Mutating a minibinder against a RelE/ParE family toxin

The target is a type II toxin-antitoxin system RelE/ParE family toxin from Nitrososphaerota.

Target sequence: MNEVKGGLKFMRFFGSLQKSDRFYKEIDSIPETVRDNPQIGDRIQYERIPKCYIAVYGIPNLFRVELSRGWRLVYSLTGKQDQKTIYILEIFDHKDYERRFRY

Starting binder sequence: DLEEIEKELKDLINFLEDFLDFFDEFVEVYKENGNSKYSESYFSKLRKFLFEAYKEAQRLLERIKKEAQ

All structures here are computed, and the effects on binding are predictions drawn from them that no experiment has tested.

1. The starting binder serves as the baseline for F15L/E17A. Its Phe15 rests against the target's Lys51 and Ala55, while its Glu17 only grazes the target's Arg102. The variant scores below the baseline and has no reliable modeled placement on the target. Leucine may cover the Lys51–Ala55 surface less well than a flat ring, although the loss of Glu17 could also contribute.

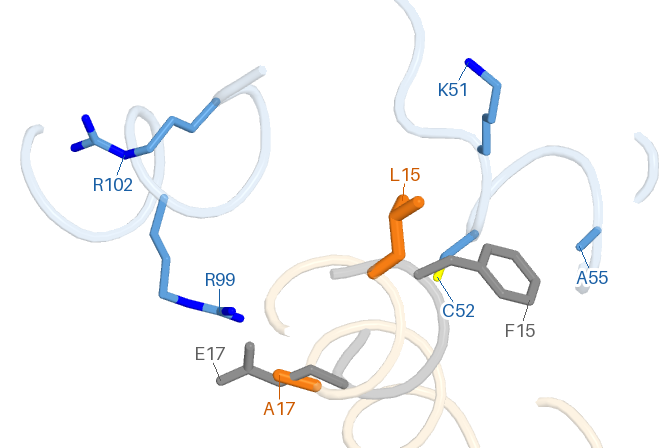
F15L/E17A near target residues Lys51, Ala55 and Arg102, with old side chains in gray, new ones in orange and the target's residues in blue. Throughout, dashed lines are the polar contacts of just the one model drawn; some don't hold up in repeat predictions, and the text doesn't count them.

2. D18E/F22I changes two central binder residues. Asp18 touches the target's Cys52 and forms salt bridges with its Arg100 and Arg102. Phe22 sits among the target's Lys9, Cys52, Tyr53, Val56, Tyr57, Glu90 and Arg100. This pair ranks far lower, with no dependable binding geometry. The longer glutamate may misplace the charge, and isoleucine, which branches next to the backbone, may fit the pocket poorly.

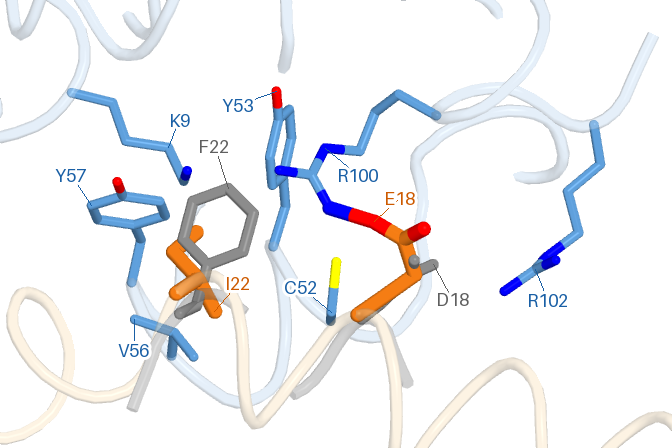
D18E/F22I with target residues Cys52, Tyr53, Val56, Arg100 and Arg102.

3. In N14K/F15V/D21E, the binder gives up Asn14, which hydrogen-bonds to the target's Arg102, the Phe15 ring on Lys51 and Ala55, and Asp21, which pairs with the target's Lys9 and Arg100. The mutations are expected to reduce affinity greatly, and the modeled arrangement is uncertain. Lysine beside an arginine invites repulsion, valine offers little packing surface, and glutamate shifts the acid group. Any of these could be responsible.

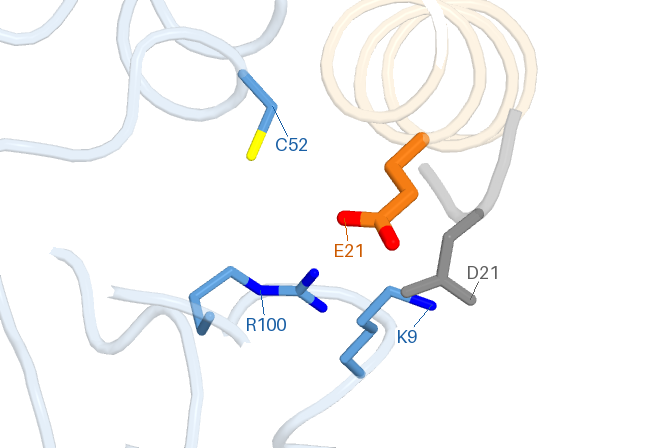
D21E, overlaid on the baseline complex, with target residues Lys9, Cys52 and Arg100.

4. F15E/D21A/E28Q again replaces the binder's Phe15, on target Lys51 and Ala55, and Asp21, between target Lys9 and Arg100. The binder's Glu28 has no persistent partner. The design ranks lower than the baseline, and its contacts cannot be assigned with confidence. Losing both a hydrophobic contact and the Asp21 salt bridges is a plausible cause.

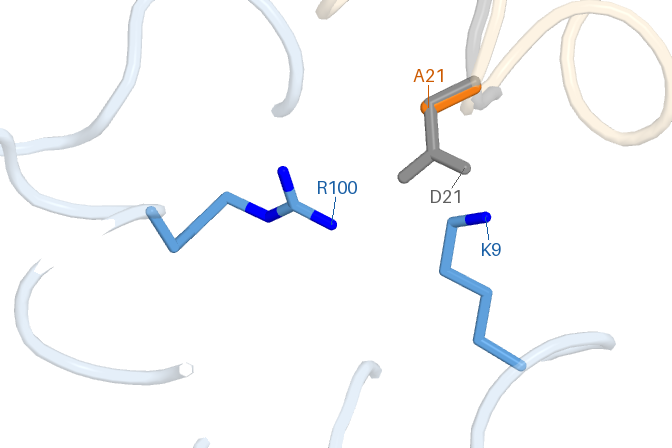
D21A beside the target's Lys9 and Arg100.

5. The next trial, N14D/F22Y/F26H, alters the binder's Asn14 at target Arg102, Phe22 in the pocket by target Tyr53, and Phe26 on target Val56. The result scores far below the baseline, without a trustworthy model of the complex. Both ring substitutions bring polar atoms to largely nonpolar surfaces, where they may shed water without finding hydrogen-bond partners. The part played by Asp14 is unknown.

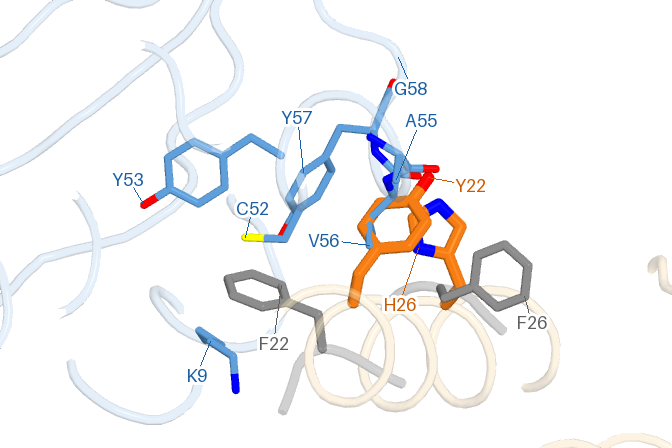
F22Y/F26H, overlaid on the baseline complex, with target residues Cys52, Tyr53, Val56 and Tyr57.

6. D21Y/E25R replaces two binder acids. Asp21 pairs with the target's Lys9 and Arg100, while Glu25 hydrogen-bonds to the target's Tyr57 and to the backbone of its Leu8 and Lys9. A large reduction in affinity is expected, and the binder finds no well-defined position. The likely reason is electrostatic, since two negative charges disappear and a positive one arrives near Lys9.

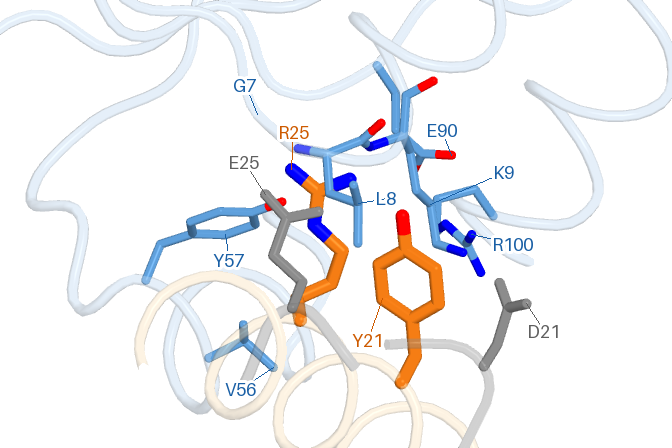
D21Y/E25R, overlaid on the baseline complex, with target residues Leu8, Lys9, Tyr57 and Arg100.

7. F15I changes only the binder ring that lies on the target's Lys51 and Ala55. It ranks far lower, and its placement is unreliable. Because the mutation stands alone, it shows that hydrophobicity is not enough here. A flat ring probably matches this helical surface of the target better than a short, branched side chain.

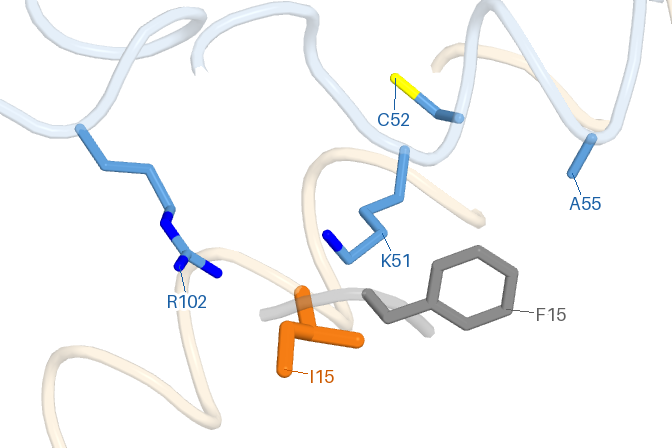
F15I with target residues Lys51, Cys52, Ala55 and Arg102.

8. With F15P/D21N/E28D, the binder exchanges Phe15 on target Lys51 and Ala55, Asp21 at target Lys9 and Arg100, and Glu28, which makes no lasting contact. The variant scores far below the baseline and yields no credible complex. Proline lacks a backbone NH and may distort the binding helix, while asparagine keeps the shape of aspartate but cannot form its salt bridges.

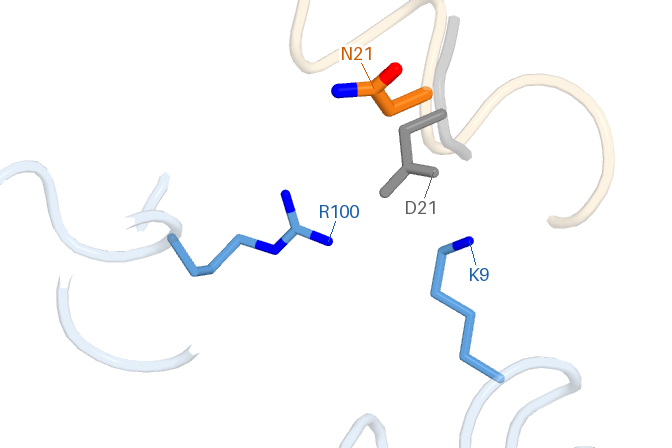
D21N, overlaid on the baseline complex, with the target's Lys9 and Arg100.

9. Binder residue Phe19 covers the target's Ala55 and Val56, Phe22 fills the adjoining pocket, and Asp24 forms a salt bridge with the target's Arg12. F19Y/F22V/D24S changes all three and ranks much lower than the baseline. The new contacts are uncertain. Valine probably leaves part of the pocket empty, but the hydroxyl at position 19 and the missing charge at 24 are also candidates.

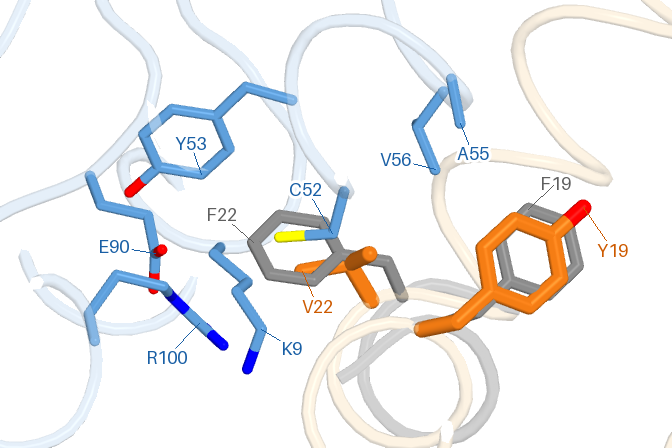
F19Y/F22V with target residues Cys52, Tyr53, Ala55 and Val56.

10. F19Y/E25Q/F26M acts on the binder's Phe19 and Phe26, which both touch target Val56, and on Glu25, which hydrogen-bonds to target Leu8, Lys9 and Tyr57. The combination is expected to reduce affinity sharply, and no convincing arrangement emerges. Tyr19 appears here as in the previous trial, which casts suspicion on it without separating it from the neutralized acid or the methionine.

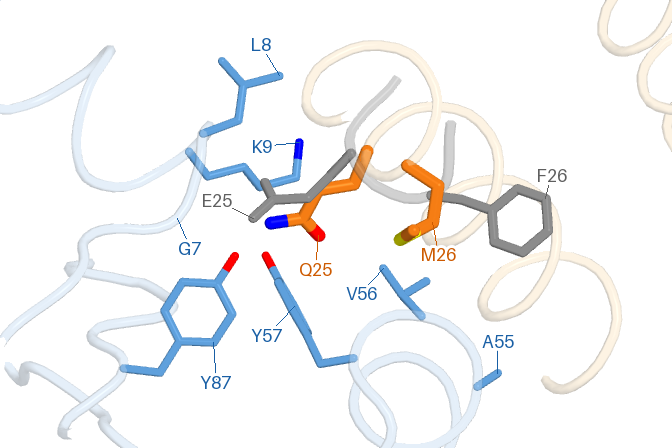
E25Q/F26M, overlaid on the baseline complex, with target residues Leu8, Lys9, Val56 and Tyr57.

11. N14Y replaces the binder's Asn14, which lies against the target's Arg102 and makes both backbone and side-chain hydrogen bonds with it. The variant scores above the baseline and becomes the new baseline. Tyr14 keeps the backbone bond and the packing but loses the side-chain bond. An aromatic ring offers arginine a broad surface, which may more than repay that loss.

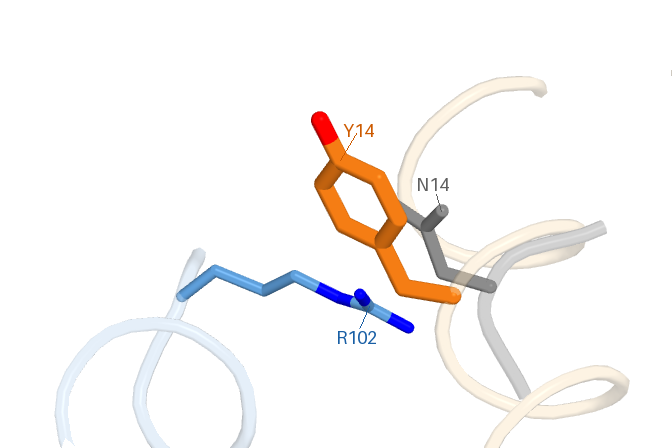
N14Y beside the target's Arg102.

12. In the new baseline, the binder's Glu17 forms salt bridges with the target's Arg99 and Arg102, and Phe19 still rests on target Ala55 and Val56. E17Q/F19Y ranks far lower. Gln17 only brushes Arg99, and Tyr19 has no stable contact. Elsewhere in the binder, Phe15 leaves target Lys51 and Ala55 and Phe22 loses target Glu90, while Asp21 gains a salt bridge to Arg99. The helix appears to shift away from the hydrophobic patch, though either mutation could be the cause.

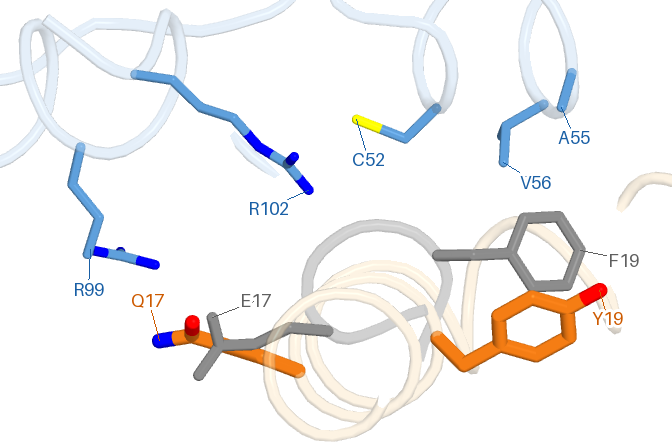
E17Q/F19Y with target residues Ala55, Val56, Arg99 and Arg102.

13. E17Y puts an aromatic ring in place of the binder acid that bridges the target's Arg99 and Arg102. This single mutation is expected to reduce affinity greatly and leaves the binder's position unresolved. Although tyrosine suits position 14, it apparently cannot stand in for a negative charge between two arginines.

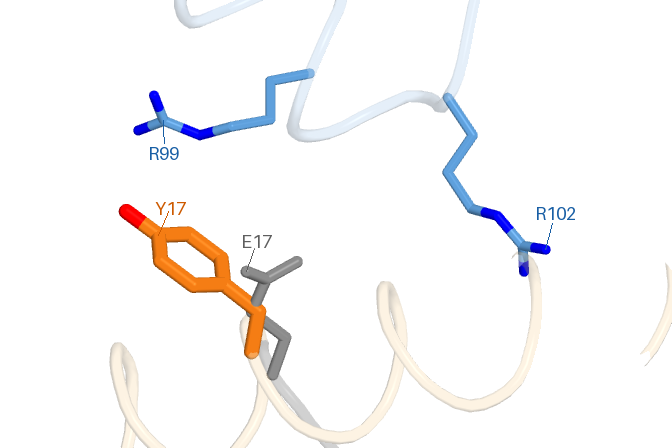
E17Y beside the target's Arg99 and Arg102.

14. F22R/F26W/E32L replaces the binder's Phe22 in the central pocket, Phe26 on target Val56, and Glu32, which just reaches target Tyr87. The design scores far below the baseline, with no dependable model of its contacts. Arginine would bring a positive charge into a mostly nonpolar site flanked by the target's Lys9 and Arg100, which seems the likeliest problem. Tryptophan may add crowding.

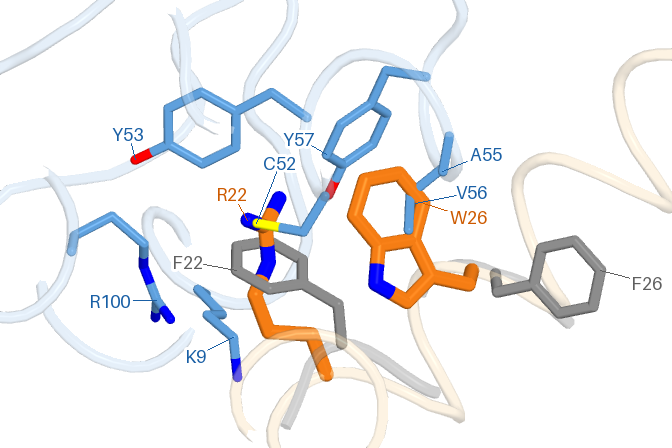
F22R/F26W, overlaid on the baseline complex, with target residues Lys9, Tyr53, Val56 and Arg100.

15. All three binder residues changed by Y14F/E17Y/D18E contact the target's Arg102: Tyr14 by packing and a backbone hydrogen bond, and Glu17 and Asp18 by salt bridges. The variant ranks far lower, and its geometry is uncertain. Since E17Y causes a large drop by itself, this result says little about the other two mutations.

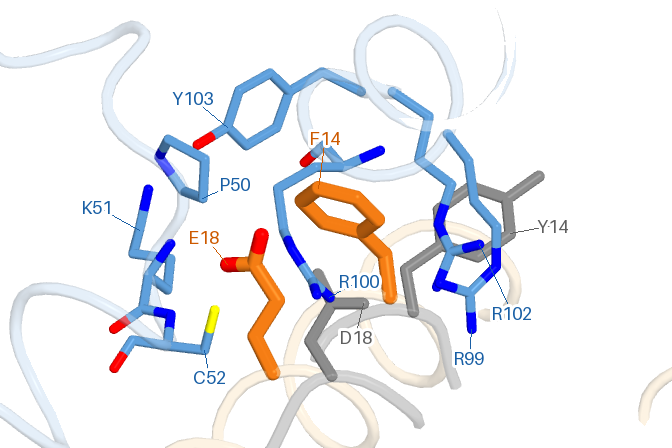
Y14F/D18E, overlaid on the baseline complex, with target residues Cys52, Arg99, Arg100, Arg102 and Tyr103.

16. F22L/E25T shortens two binder side chains. Phe22 occupies the central pocket, and Glu25 now lies against the target's Leu8, Lys9 and Tyr57, with a salt bridge to Lys9. The pair is expected to enhance affinity and is carried forward. Leu22 retains target Lys9, Cys52, Tyr53, Val56 and Arg100 but no longer reaches Tyr57 or Glu90, while Thr25 settles against Val56 and Tyr57. The binder's Val29 loses Tyr57, and its Asp21 comes near the like-charged target Glu90. These contacts do not readily explain the gain, and neither mutation can be credited alone. Leucine, branching farther from the backbone than isoleucine or valine, may simply sit more comfortably in the pocket.

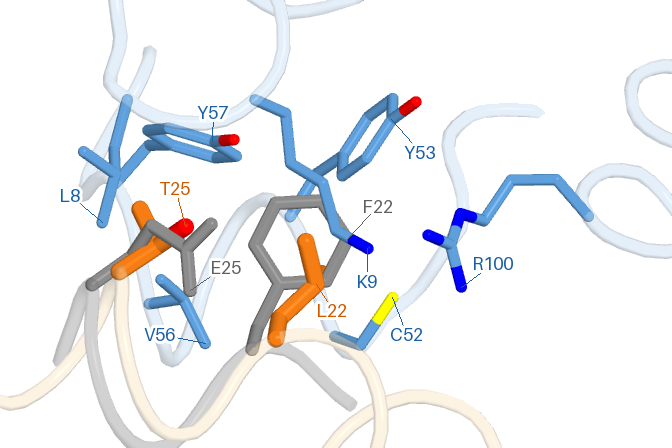
F22L/E25T with target residues Lys9, Cys52, Tyr53, Val56 and Tyr57.

17. Y14F removes only the hydroxyl from the binder's Tyr14, which lies against the target's Arg102 and shares a backbone hydrogen bond with it. The variant scores far below the baseline and cannot be placed reliably. The contacts do not account for this, because the hydroxyl has no identified partner. Asparagine also supports a defined complex, so some polarity may be useful at this position.

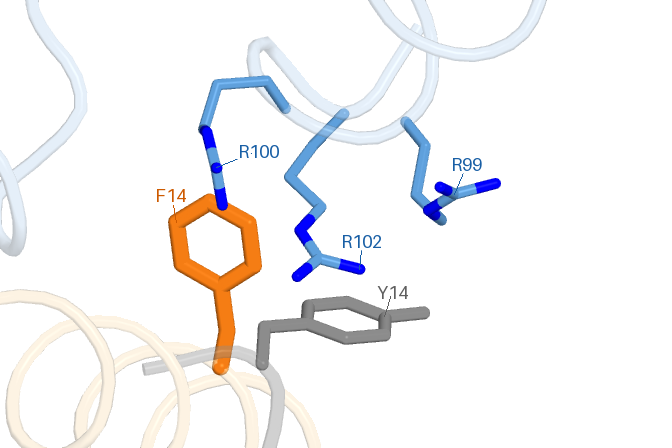
Y14F, overlaid on the baseline complex, with target residues Arg99, Arg100 and Arg102.

18. I13V/T25D/F26M changes the binder's Ile13, which has no regular contact with the target, Thr25, on target Val56 and Tyr57, and Phe26, on target Val56. The design ranks higher and takes over as the baseline. Asp25 hydrogen-bonds to the target's Tyr57 and the backbone of its Leu8 and Lys9, and touches all three. Met26 keeps the Val56 contact, and Val13 stays out of the interface. The hydrogen bonds, which resemble those of the original glutamate, are the most plausible source of the gain, though no variant isolates them. Methionine is evidently acceptable here despite its presence in trial 10.

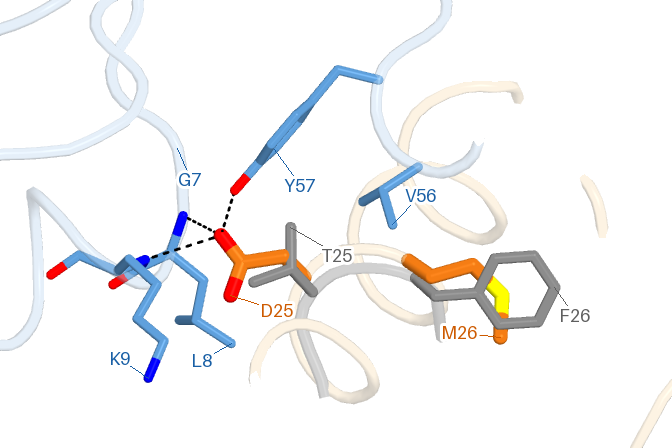
T25D/F26M with target residues Leu8, Lys9, Val56 and Tyr57.

19. F15Y/D18E adds a hydroxyl to one binder residue and a methylene to another. Phe15 now packs against the target's Lys51, Cys52 and Ala55. Asp18 touches target Cys52, pairs with Arg100 and Arg102, and hydrogen-bonds to Tyr103. The variant scores below the baseline. Tyr15 makes only glancing contact with Lys51 and Arg102, and Glu18 pairs with Arg99 and Arg100, giving up Arg102 and Tyr103. The binder's Tyr14 trades its backbone bond with Arg102 for bonds to the backbone of target Arg99 and Arg100. Its Glu17 loses Arg102 to a rearrangement in which its Asp11 gains that arginine, and its Phe19 leaves Ala55. The new polar contacts apparently do not make up for the lost packing and the disturbed network.

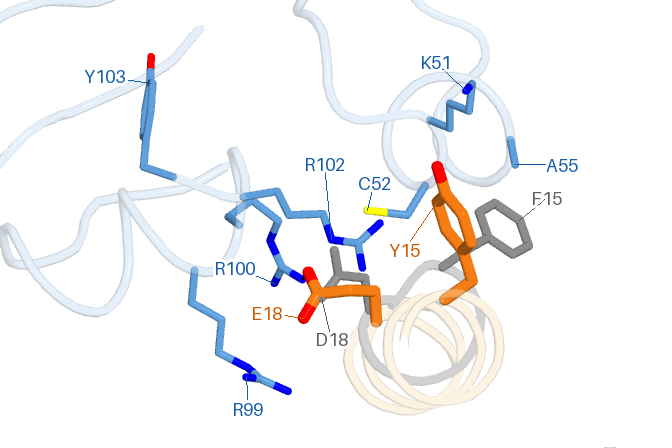
F15Y/D18E with target residues Lys51, Ala55, Arg99, Arg100, Arg102 and Tyr103.

The best design is the baseline from trial 18, which differs from the start by I13V/N14Y/F22L/E25D/F26M. It ranks far higher than the starting binder, and its interface is predicted with confidence.

Final binder sequence: DLEEIEKELKDLVYFLEDFLDLFDDMVEVYKENGNSKYSESYFSKLRKFLFEAYKEAQRLLERIKKEAQ

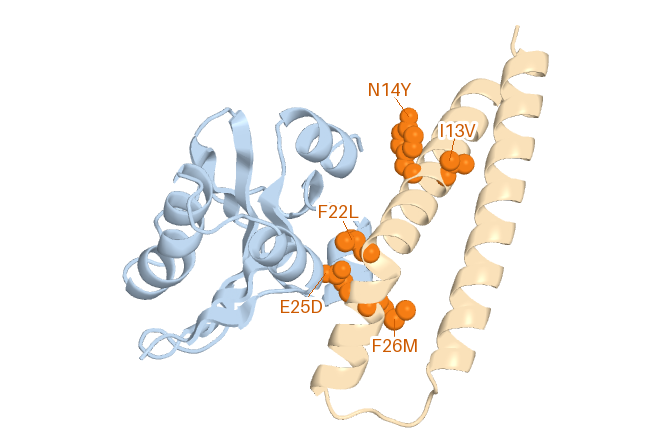
The whole final complex, with the target in pale blue, the binder in pale orange and side chains that differ from the start as orange spheres.

Against this target, the predictions favor a single binding helix with a nonpolar stripe bordered by acids. The stripe consists of binder residues Phe15, Phe19, Leu22, Met26 and Val29, and it follows the target helix from Lys51 to Tyr57. Phenylalanine is preferred at position 15, where even isoleucine is costly, and is the safer choice at 19, where every design with tyrosine ranks far lower. Leucine or phenylalanine suits the pocket at 22, and methionine or phenylalanine covers target Val56 from position 26.

The acids meet the target's basic residues. The binder's Glu17 pairs with Arg102, Asp18 with Arg100 and Arg102, Asp21 with Lys9 and Arg100, and Asp24 with Arg12. At binder position 25, the best design uses aspartate to hydrogen-bond with the target's Leu8–Lys9 backbone and Tyr57, although threonine also serves. At position 14, tyrosine against target Arg102 is favored over asparagine and strongly over phenylalanine.

The predictions argue against removing the charge at binder positions 17 and 21, lengthening the aspartates at 18 and 21, introducing lysine or arginine at 14, 22 or 25, placing isoleucine or valine at 15 or 22, and putting proline or polar rings in the stripe. Most of these cautions rest on combined mutations, so the firmest are those seen singly: F15I, E17Y and Y14F.